The target was an ANTAR domain-containing protein from an unclassified Mesorhizobium.

Target sequence: MRNGREGTLIGIVEYESPTIVRELLDADAQAIIAKPIHPFGILSTLSVASSRYRFERRQNSKIVKLEETLRSRRVVNNAVRRLATERSISEDQAYQLIRRWSLEQRISMTQIADHFIAIDEEKDDYSEEF

Starting antibody Fv, with VH and VL each numbered sequentially: VH: EVQLEQSGAELMKPGASVKISCKATGYTSTDSAIEWIKQRPGHSLEWIGEIDIDAGYAYYNEKVKGKVTFTADASSNTAYMQLSSLTSEDSAVYYCARRDYDGTYWGQGTTLTVSS VL: DIELTQSPATLSVTPGDSVSLSCRASQSVGNYLHWYQQKSHESPRLLIKYANTLESGIPSRFSGSGSGTDFTLSINSVETEDFGVYFCQQGLNMPLTFGGGTKLDIK

Folding the sequences together gives this model.
């Protein structure tokens, strides 16, 4: 387990047993080195493990960013449609209302969309003449 | 303080494509939308559309659909506008702009000249 | 599209005069009407947002009024630095649109 630690985990063992290998795999070890330790073998193992770790980290960062982008689009679009329906205004007007409130409250469009839904349920006054 | 820096002037031939950049620096913003505005000599300002740098959603003036494409690179805080199939009517100064809680910020403008 | 009609097209005044610039929208924009100043070879500069709110750093001689379809930008005691073109812009309906501008000239 690499909980709370960033880096490449490499297991060093006296034996390769099914139990030990499983425990290292469950901890997401990138490689296993058996004793006795040989200089050439260890350098190659460390280099490959480090390279794989950096690649996986880059891919995970891309996935997280994509998920955040998709969530932001979904939440804002849903709030725009809901506001437009509830206030009998166009989606353009609803978008501009949420954007204005985002600027005035100094928080993101996504956060305003979430807070707007909660505030609307508390009977906040959004009646503006358009 | 927020600053918007645009790419330099462009001299292009009809039919070509050009990509104009707008880099935002000096802030952490809660509104990451970049607006694009066109101004031809002797004409008023014309809103082209906007793109959210972080979420990547874009809105276009219907009059420019098929001509203009917005893209963004959130890691460099840069928005891009590509114009395709250039004609002399595309000759203009193009501005990027951003609204924030403490003001509205404009880029310096990018002059595009399309001539034979 | 919401059309914004500005009048007059040109206004010639002497420094110290007070002036009013008109902007009329083809349909209601509520208070989503903004005023910009543009000097020769410069980017536009926001003066008034939401019809009547003065932007930070803008002199108090500028003021805005109106709502719905009829809007006015007022400049009390024009200074030499105020000469340029003034645009109104509606921010309610997409596409966002600008007026044709009013040029403020020295007489």
């Amino acid at each position: 387990m690499r909980n709370g630690r960033e880096g490449t985990l490499i297991g060093i063992v006296e034996y390769e047993s099914p139990t030990i290998v499983r425990e290292l795999l469950d901890a997401d070890a990138q490689a296993i080195i058996a004793k006795p330790i040989h200089p050439f073998g260890i350098l190659s193992t460390l280099s490959v493990a480090s390279s794989r770790y950096r690649f996986e980290r880059r891919q995970n960062s891309k996935i997280v960013k994509l998920e955040e982008t998709l969530r932001s689009r979904r939440v804002v679009n849903n709030a725009v449609r809901r506001l437009a329906t509830e206030r009998s205004i166009s989606e353009d007007q609803a978008y501009q209302l949420i954007r204005r409130w985002s600027l005035e409250q100094r928080i993101s469009m996504t956060q305003i969309a979430d807070h707007f839904i909660a505030i609307d349920e508390e009977k906040d006054d959004y009646s503006e003449e358009f | 303080e927020v600053q918007l820096e645009q790419s330099g002037a462009e001299l292009m031939k009809p039919g070509a494509s050009v990509k104009i950049s707008c880099k935002a620096t000096g802030y952490t913003s809660t509104d990451s939308a970049i607006e694009w505005i066109k101004q031809r000599p002797g004409h008023s300002l014309e809103w082209i559309g906007e793109i959210d740098i972080d979420a990547g959603y874009a809105y276009y003036n219907e009059k420019v659909k098929g001509k203009v494409t917005f893209t963004a690179d959130a890691s460099s805080n840069t928005a891009y506008m590509q114009l395709s199939s250039l004609t002399s009517e595309d000759s203009a100064v193009y501005y990027c702009a951003r609204r924030d809680y403490d003001g509205t910020y404009w880029g310096q403008g990018t002059t595009l000249t399309v001539s034979s | 599209d919401i059309e914004l009609t500005q009048s007059p097209a040109t206004l010639s005044v002497t420094p110290g005069d007070s002036v009013s610039l008109s902007c009329r929208a083809s349909q209601s924009v509520g208070n989503y009407l903004h005023w910009y100043q543009q000097k020769s070879h410069e980017s536009p500069r926001l003066l008034i947002k939401y019809a009547n709110t003065l932007e930070s750093g803008i002199p108090s001689r500028f003021s805005g009024s109106g709502s719905g379809t009829d809007f006015t930008l007022s400049i009390n005691s024009v200074e030499t630095e105020d000469f340029g073109v003034y645009f109104c812009q509606q921010g309610l309906n997409m596409p966002l649109t600008f007026g044709g501008g009013t040029k403020l000239d020295i007489k």

All structures were modeled, so every effect on binding should be read as a prediction, not a measurement.

The first variant, VH Glu50→Lys/Gly56→Lys/Tyr101→Leu, was predicted to bind far more weakly than the starting design, which remained the incumbent. VH Glu50 had hydrogen-bonded to target Tyr95 and formed a salt bridge with target Arg99, while VH Gly56 and Tyr101 had contacted target Arg73 and Arg106, respectively. The variant could not be placed reliably, but repulsion between the new lysines and the target's arginines was a plausible cause.

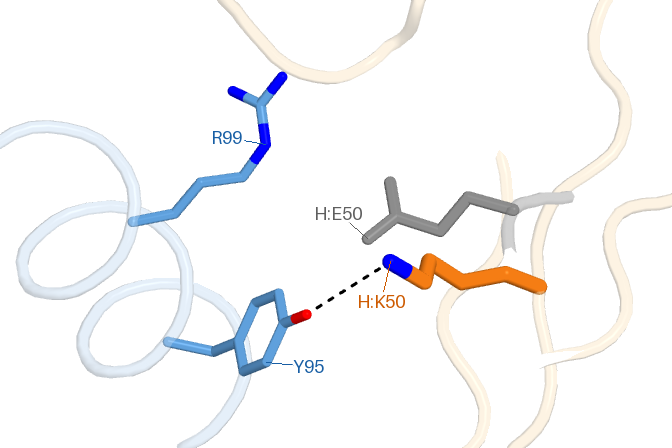
VH Glu50→Lys is shown with the old side chain gray, the new one orange, and target Tyr95 and Arg99 blue. These views use one predicted model apiece and draw its polar contacts as dashes; the text follows the consensus of the predictions, so the two can differ.

VH Tyr101→Phe/VL Asn93→Phe was predicted to bind more weakly and was discarded. The tyrosine had rested against target Arg106, and the asparagine had hydrogen-bonded to target Gln93. Both substitutions removed polar groups, but without a dependable model of the complex, neither could be blamed.

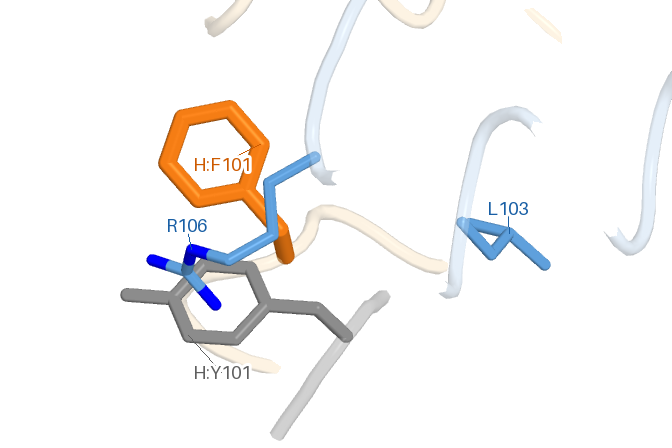
VH Tyr101→Phe is shown with target Leu103 and Arg106.

With VH Asp52→Asn/VL Gly91→Val, the Fv was predicted to bind more tightly, and this variant became the incumbent. The asparagine only grazed target Tyr95 and Met109, and the valine made no persistent contact, so the benefit was probably indirect. The Fv shifted: VH Asp31 gained a hydrogen bond to the backbone of target Met109, VH Tyr57 gained one to target Asp92, and VH Ala55 settled against target Val76. Some contacts with target Arg73, Leu103 and Arg106 were lost.

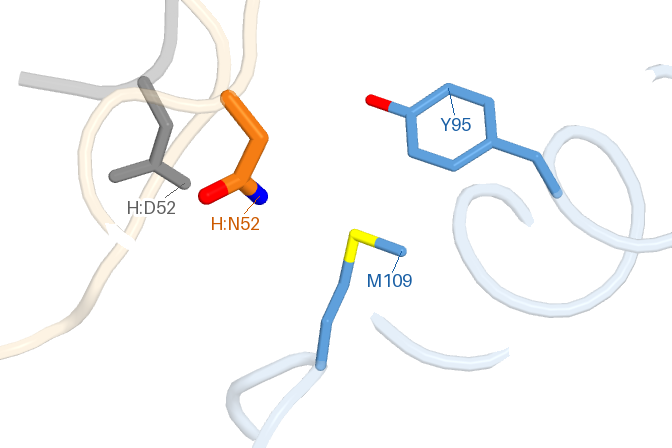
VH Asp52→Asn is shown with target Tyr95 and Met109.

VH Tyr57→Met left predicted binding essentially unchanged, and the incumbent stayed. This CDR-H2 tyrosine had hydrogen-bonded to target Glu91 and Asp92 and leaned on target Tyr95. Methionine lay against target Asn77 and Val80 instead, while VH Tyr59 took up contact with target Tyr95. The new packing may have offset the lost bonds.

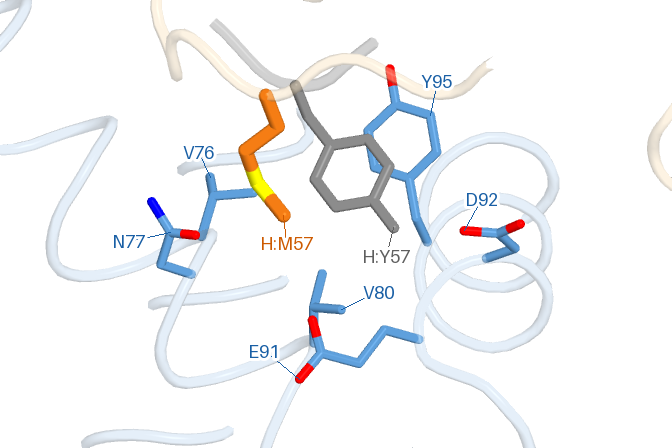
VH Tyr57→Met is shown with target Asn77, Val80, Glu91, Asp92 and Tyr95.

VH Asn52→Trp was predicted to bind more weakly, so asparagine was retained. Tryptophan turned glancing contacts into a hydrogen bond with target Tyr95 and packing against target Met109. However, the recently acquired contacts of VH Asp31, Ala55 and Tyr57 disappeared, suggesting that the large ring was accommodated at its neighbors' expense.

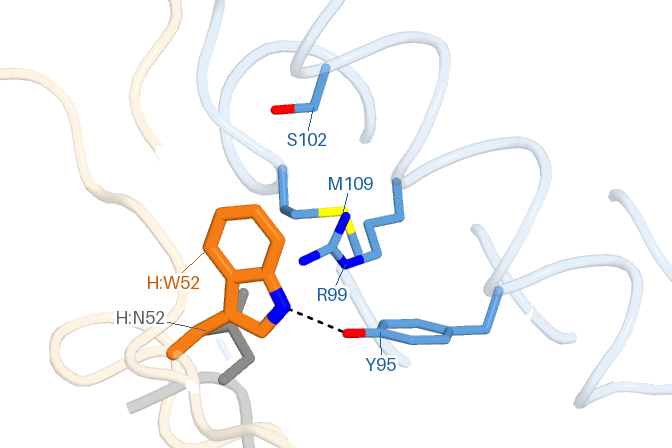
VH Asn52→Trp is shown with target Tyr95 and Met109.

VH Tyr101→Met/VL Met94→Ser weakened predicted binding and was dropped. At VH 101, methionine kept contact with target Arg106 but lost the ring's packing against target Leu103. At VL 94, serine hydrogen-bonded to target Gln96 but no longer covered target Tyr95. Either loss of nonpolar contact could have mattered.

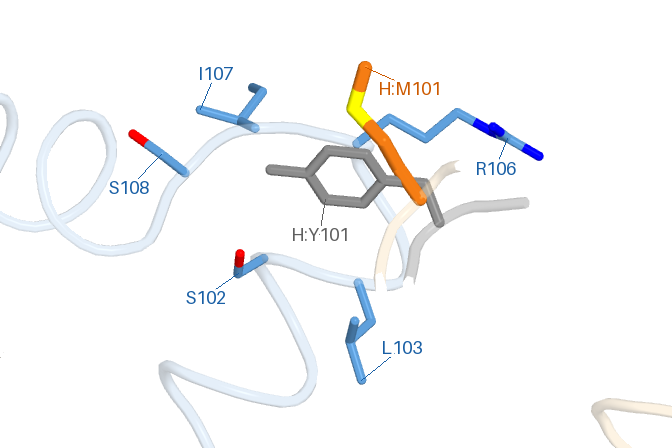
VH Tyr101→Met is shown with target Leu103 and Arg106.

The single substitution VH Arg99→Glu gave a new incumbent, predicted to bind more tightly. The CDR-H3 arginine had sat close to target Arg99, placing like charges together. Glutamate preserved the backbone hydrogen bond to that residue, formed a salt bridge with target Arg100 and packed against target Leu103. Exchanging repulsion for attraction probably outweighed the losses, which included the salt bridge from VH Glu35 to target Arg99.

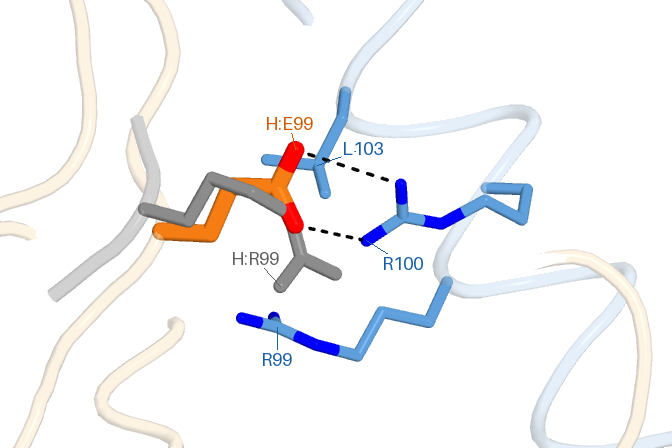
VH Arg99→Glu is shown with target Arg99, Arg100 and Leu103.

VH Tyr101→Phe/VL Tyr50→Leu/VL Asn93→Phe was predicted to bind more tightly, and all three substitutions were carried forward. VH Phe101 kept the packing against target Leu103, Arg106 and Ile107, although the hydroxyl's hydrogen bonds were gone. VL 50 and 93 gave up hydrogen bonds to target Arg100 and Gln93, respectively, leaving only light contact. The contacts did not explain the gain. The two phenylalanines had fared poorly together earlier, so their effect may have depended on VL Leu50 or on the intervening substitutions.

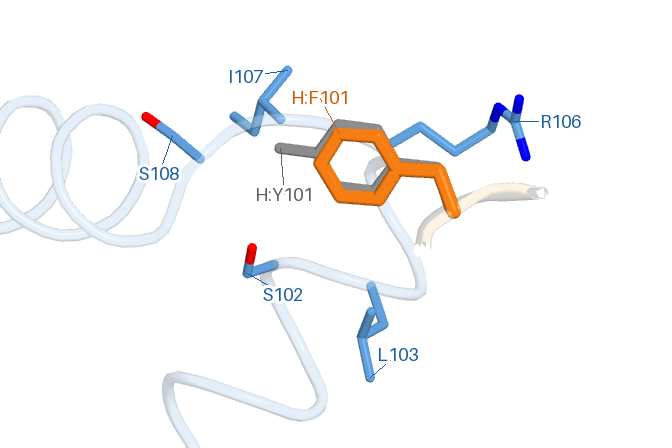
VH Tyr101→Phe is shown with target Leu103, Arg106, Ile107 and Ser108.

Predicted binding fell sharply with VH Ala33→Gln/VH Asn52→Tyr/VL Met94→Thr, and the incumbent stood. The glutamine made little contact. The tyrosine engaged target Met109 and Thr110 in place of Tyr95, and the threonine also lost hold of that target ring. As the Fv shifted, VH Glu50 stopped packing against it too, so uncovering target Tyr95 was a likely contributor.

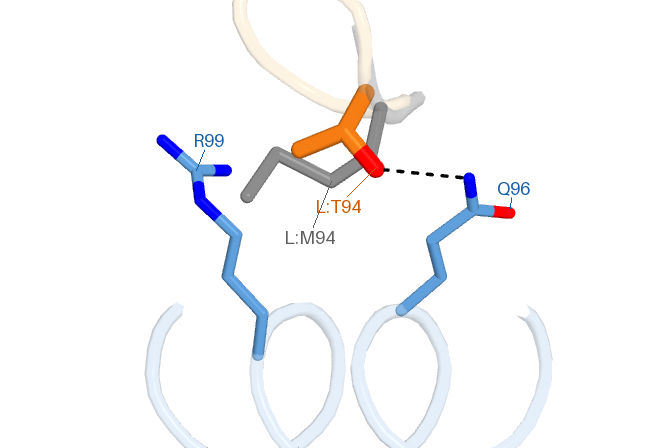
VL Met94→Thr is shown with target Gln96 and Arg99, the old binder overlaid on the new pose.

VH Asp54→Gly/VH Phe101→Asp/VL Met94→Phe was predicted to bind far more weakly and was rejected. Aspartate at VH 101 merely brushed target Arg106, despite their opposite charges, and the ring's broad packing vanished. VH Gly54 bonded to the backbone of target Arg73, and VL Phe94 kept contact with target Tyr95 and Gln96. The Fv also moved, separating VH Glu99 from its salt-bridge partner, target Arg100. Both losses could have contributed.

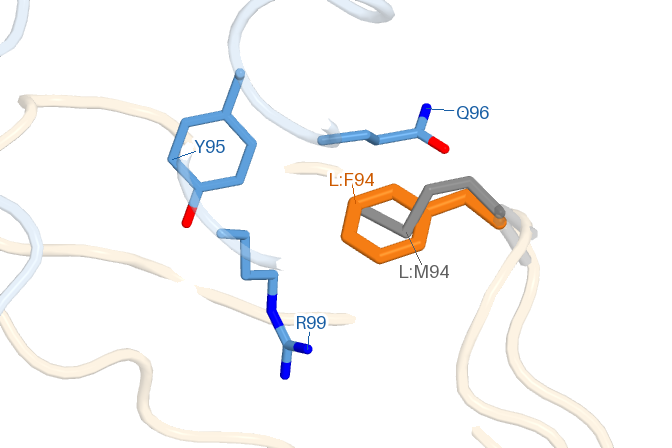
VL Met94→Phe is shown with target Tyr95, Gln96 and Arg99, the old binder overlaid on the new pose.

The variant VH Ala55→Gly/VH Gly56→Pro/VL Leu96→Glu was predicted to bind more weakly than the incumbent. Proline packed against target Arg73, and glutamate hydrogen-bonded to target Gln96, where contact had been faint. Yet the backbones of VH Ile53 and Asp54 lost their hydrogen bonds to target Arg73 and Ser72. Glycine and proline alter backbone freedom and may have reshaped CDR-H2.

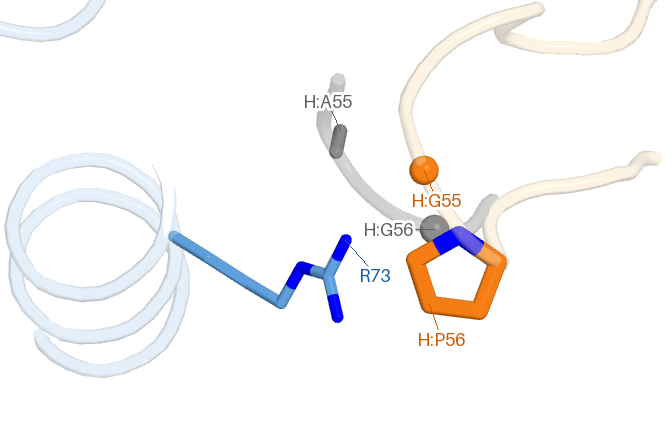
VH Ala55→Gly/Gly56→Pro is shown with target Arg73, the old binder overlaid on the new pose.

VH Asp31→Glu was predicted to bind about as tightly as the incumbent and was not adopted. The longer CDR-H1 side chain exchanged a salt bridge with target Arg99 for packing against target Ser108 and a hydrogen bond to the backbone of target Met109, apparently an even trade.

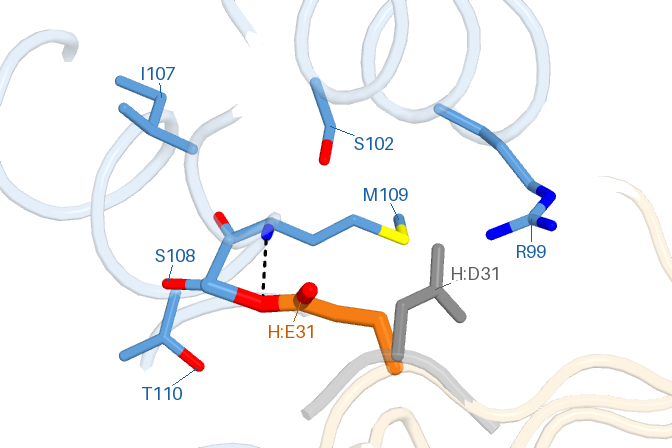
VH Asp31→Glu is shown with target Arg99, Ser108 and Met109.

With VH Tyr59→Arg, the Fv was predicted to bind more weakly, so tyrosine stayed. Arginine formed a salt bridge with target Asp92, against which the tyrosine had simply packed. But VH Tyr57 lost its hydrogen bond to that aspartate, and the CDR-H2 backbone bonds to target Ser72 and Arg73 broke. The new charge pair seemed to cost more than it supplied.

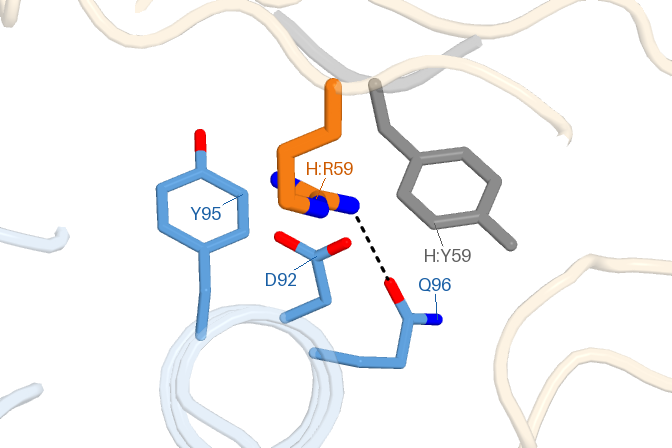
VH Tyr59→Arg is shown with target Asp92, Tyr95 and Gln96.

VH Asp31→Tyr/Gly56→Thr was predicted to bind far more weakly and was set aside. It removed an acid that had paired with target Arg99 and put a branched side chain where glycine had skirted target Arg73. No trustworthy arrangement of the complex emerged, so the cause remained uncertain.

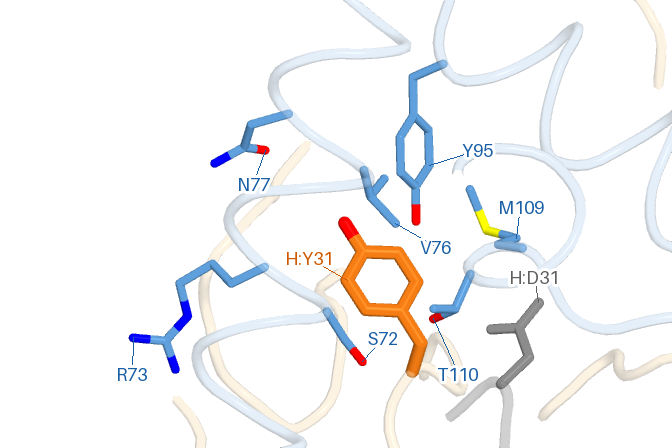
VH Asp31→Tyr is shown with target Arg73, Tyr95 and Met109.

VH Phe101→Tyr/VL Leu50→Tyr/VL Met94→Leu lowered predicted affinity, leaving the incumbent in place. The restored tyrosines recovered their hydrogen bonds, VH 101 to the backbone of target Ile107 and Ser108 and VL 50 to target Arg100. However, VL Leu94 packed against target Asp92 instead of Tyr95, and VH Glu50 lost its hydrogen bond and packing with target Tyr95. Those losses may have outweighed the added bonds.

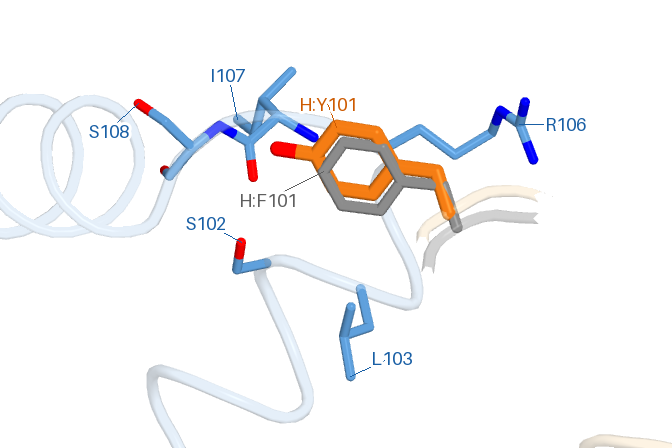
VH Phe101→Tyr is shown with target Leu103, Arg106, Ile107 and Ser108.

VL Leu96→Phe was predicted to bind far more weakly and was not kept. Neither side chain made much contact with the target. Nevertheless, VH Glu50 lost its packing against target Tyr95, VH Glu99 its salt bridge with target Arg100, and VL Val91 its backbone hydrogen bond to target Gln96. The larger CDR-L3 residue probably disturbed the surrounding loops.

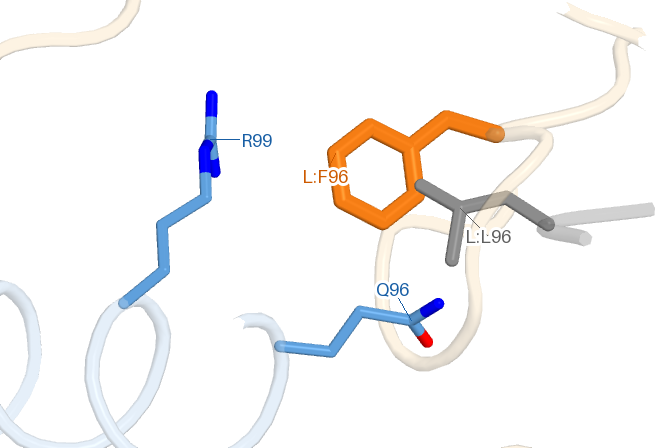
VL Leu96→Phe is shown with target Gln96 and Arg99.

The best design overall combined VH Asp52→Asn/Arg99→Glu/Tyr101→Phe with VL Tyr50→Leu/Gly91→Val/Asn93→Phe. It was predicted to bind far more tightly than the starting Fv, and its interface was modeled with moderate confidence.

Final sequence: VH: EVQLEQSGAELMKPGASVKISCKATGYTSTDSAIEWIKQRPGHSLEWIGEINIDAGYAYYNEKVKGKVTFTADASSNTAYMQLSSLTSEDSAVYYCAREDFDGTYWGQGTTLTVSS VL: DIELTQSPATLSVTPGDSVSLSCRASQSVGNYLHWYQQKSHESPRLLIKLANTLESGIPSRFSGSGSGTDFTLSINSVETEDFGVYFCQQVLFMPLTFGGGTKLDIK

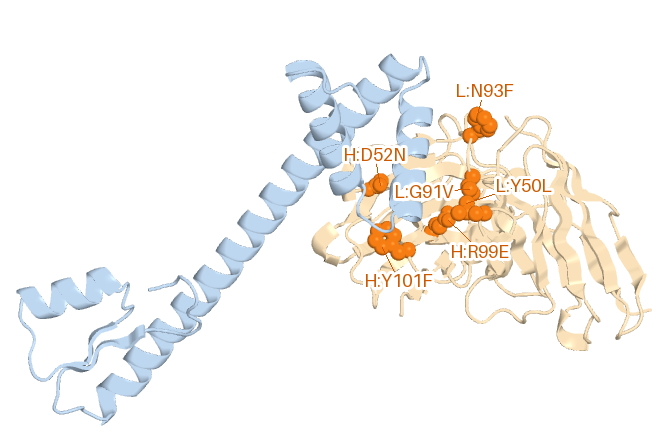
The whole final complex is shown with the target pale blue, the binder pale orange, and side chains that differ from the start as orange spheres.

Against this target, the predictions favored acidic side chains facing the basic stretch of its helix: glutamate at VH 99 for target Arg100, the only gain traced to a single substitution, and aspartate at VH 31 for target Arg99, although glutamate there did about as well through other contacts. They also favored an aromatic ring at VH 101 against target Leu103, Arg106 and Ile107. Target Tyr95 was best served by hydrogen bonds from VH Glu50 and Asn52 and packing from the flexible VL Met94, though VH 50, VH 101 and VL 94 were never varied alone. VH Tyr57 and Tyr59 covered target Asp92, while the CDR-H2 backbone held target Ser72 and Arg73 and the CDR-L3 backbone held target Gln93 and Gln96.

The predictions disfavored positive charge near the target's arginines, large rings at VH 52 or VL 96, and arginine at VH 59. They generally favored preserving the surrounding contacts over adding a hydrogen bond or salt bridge that displaced them.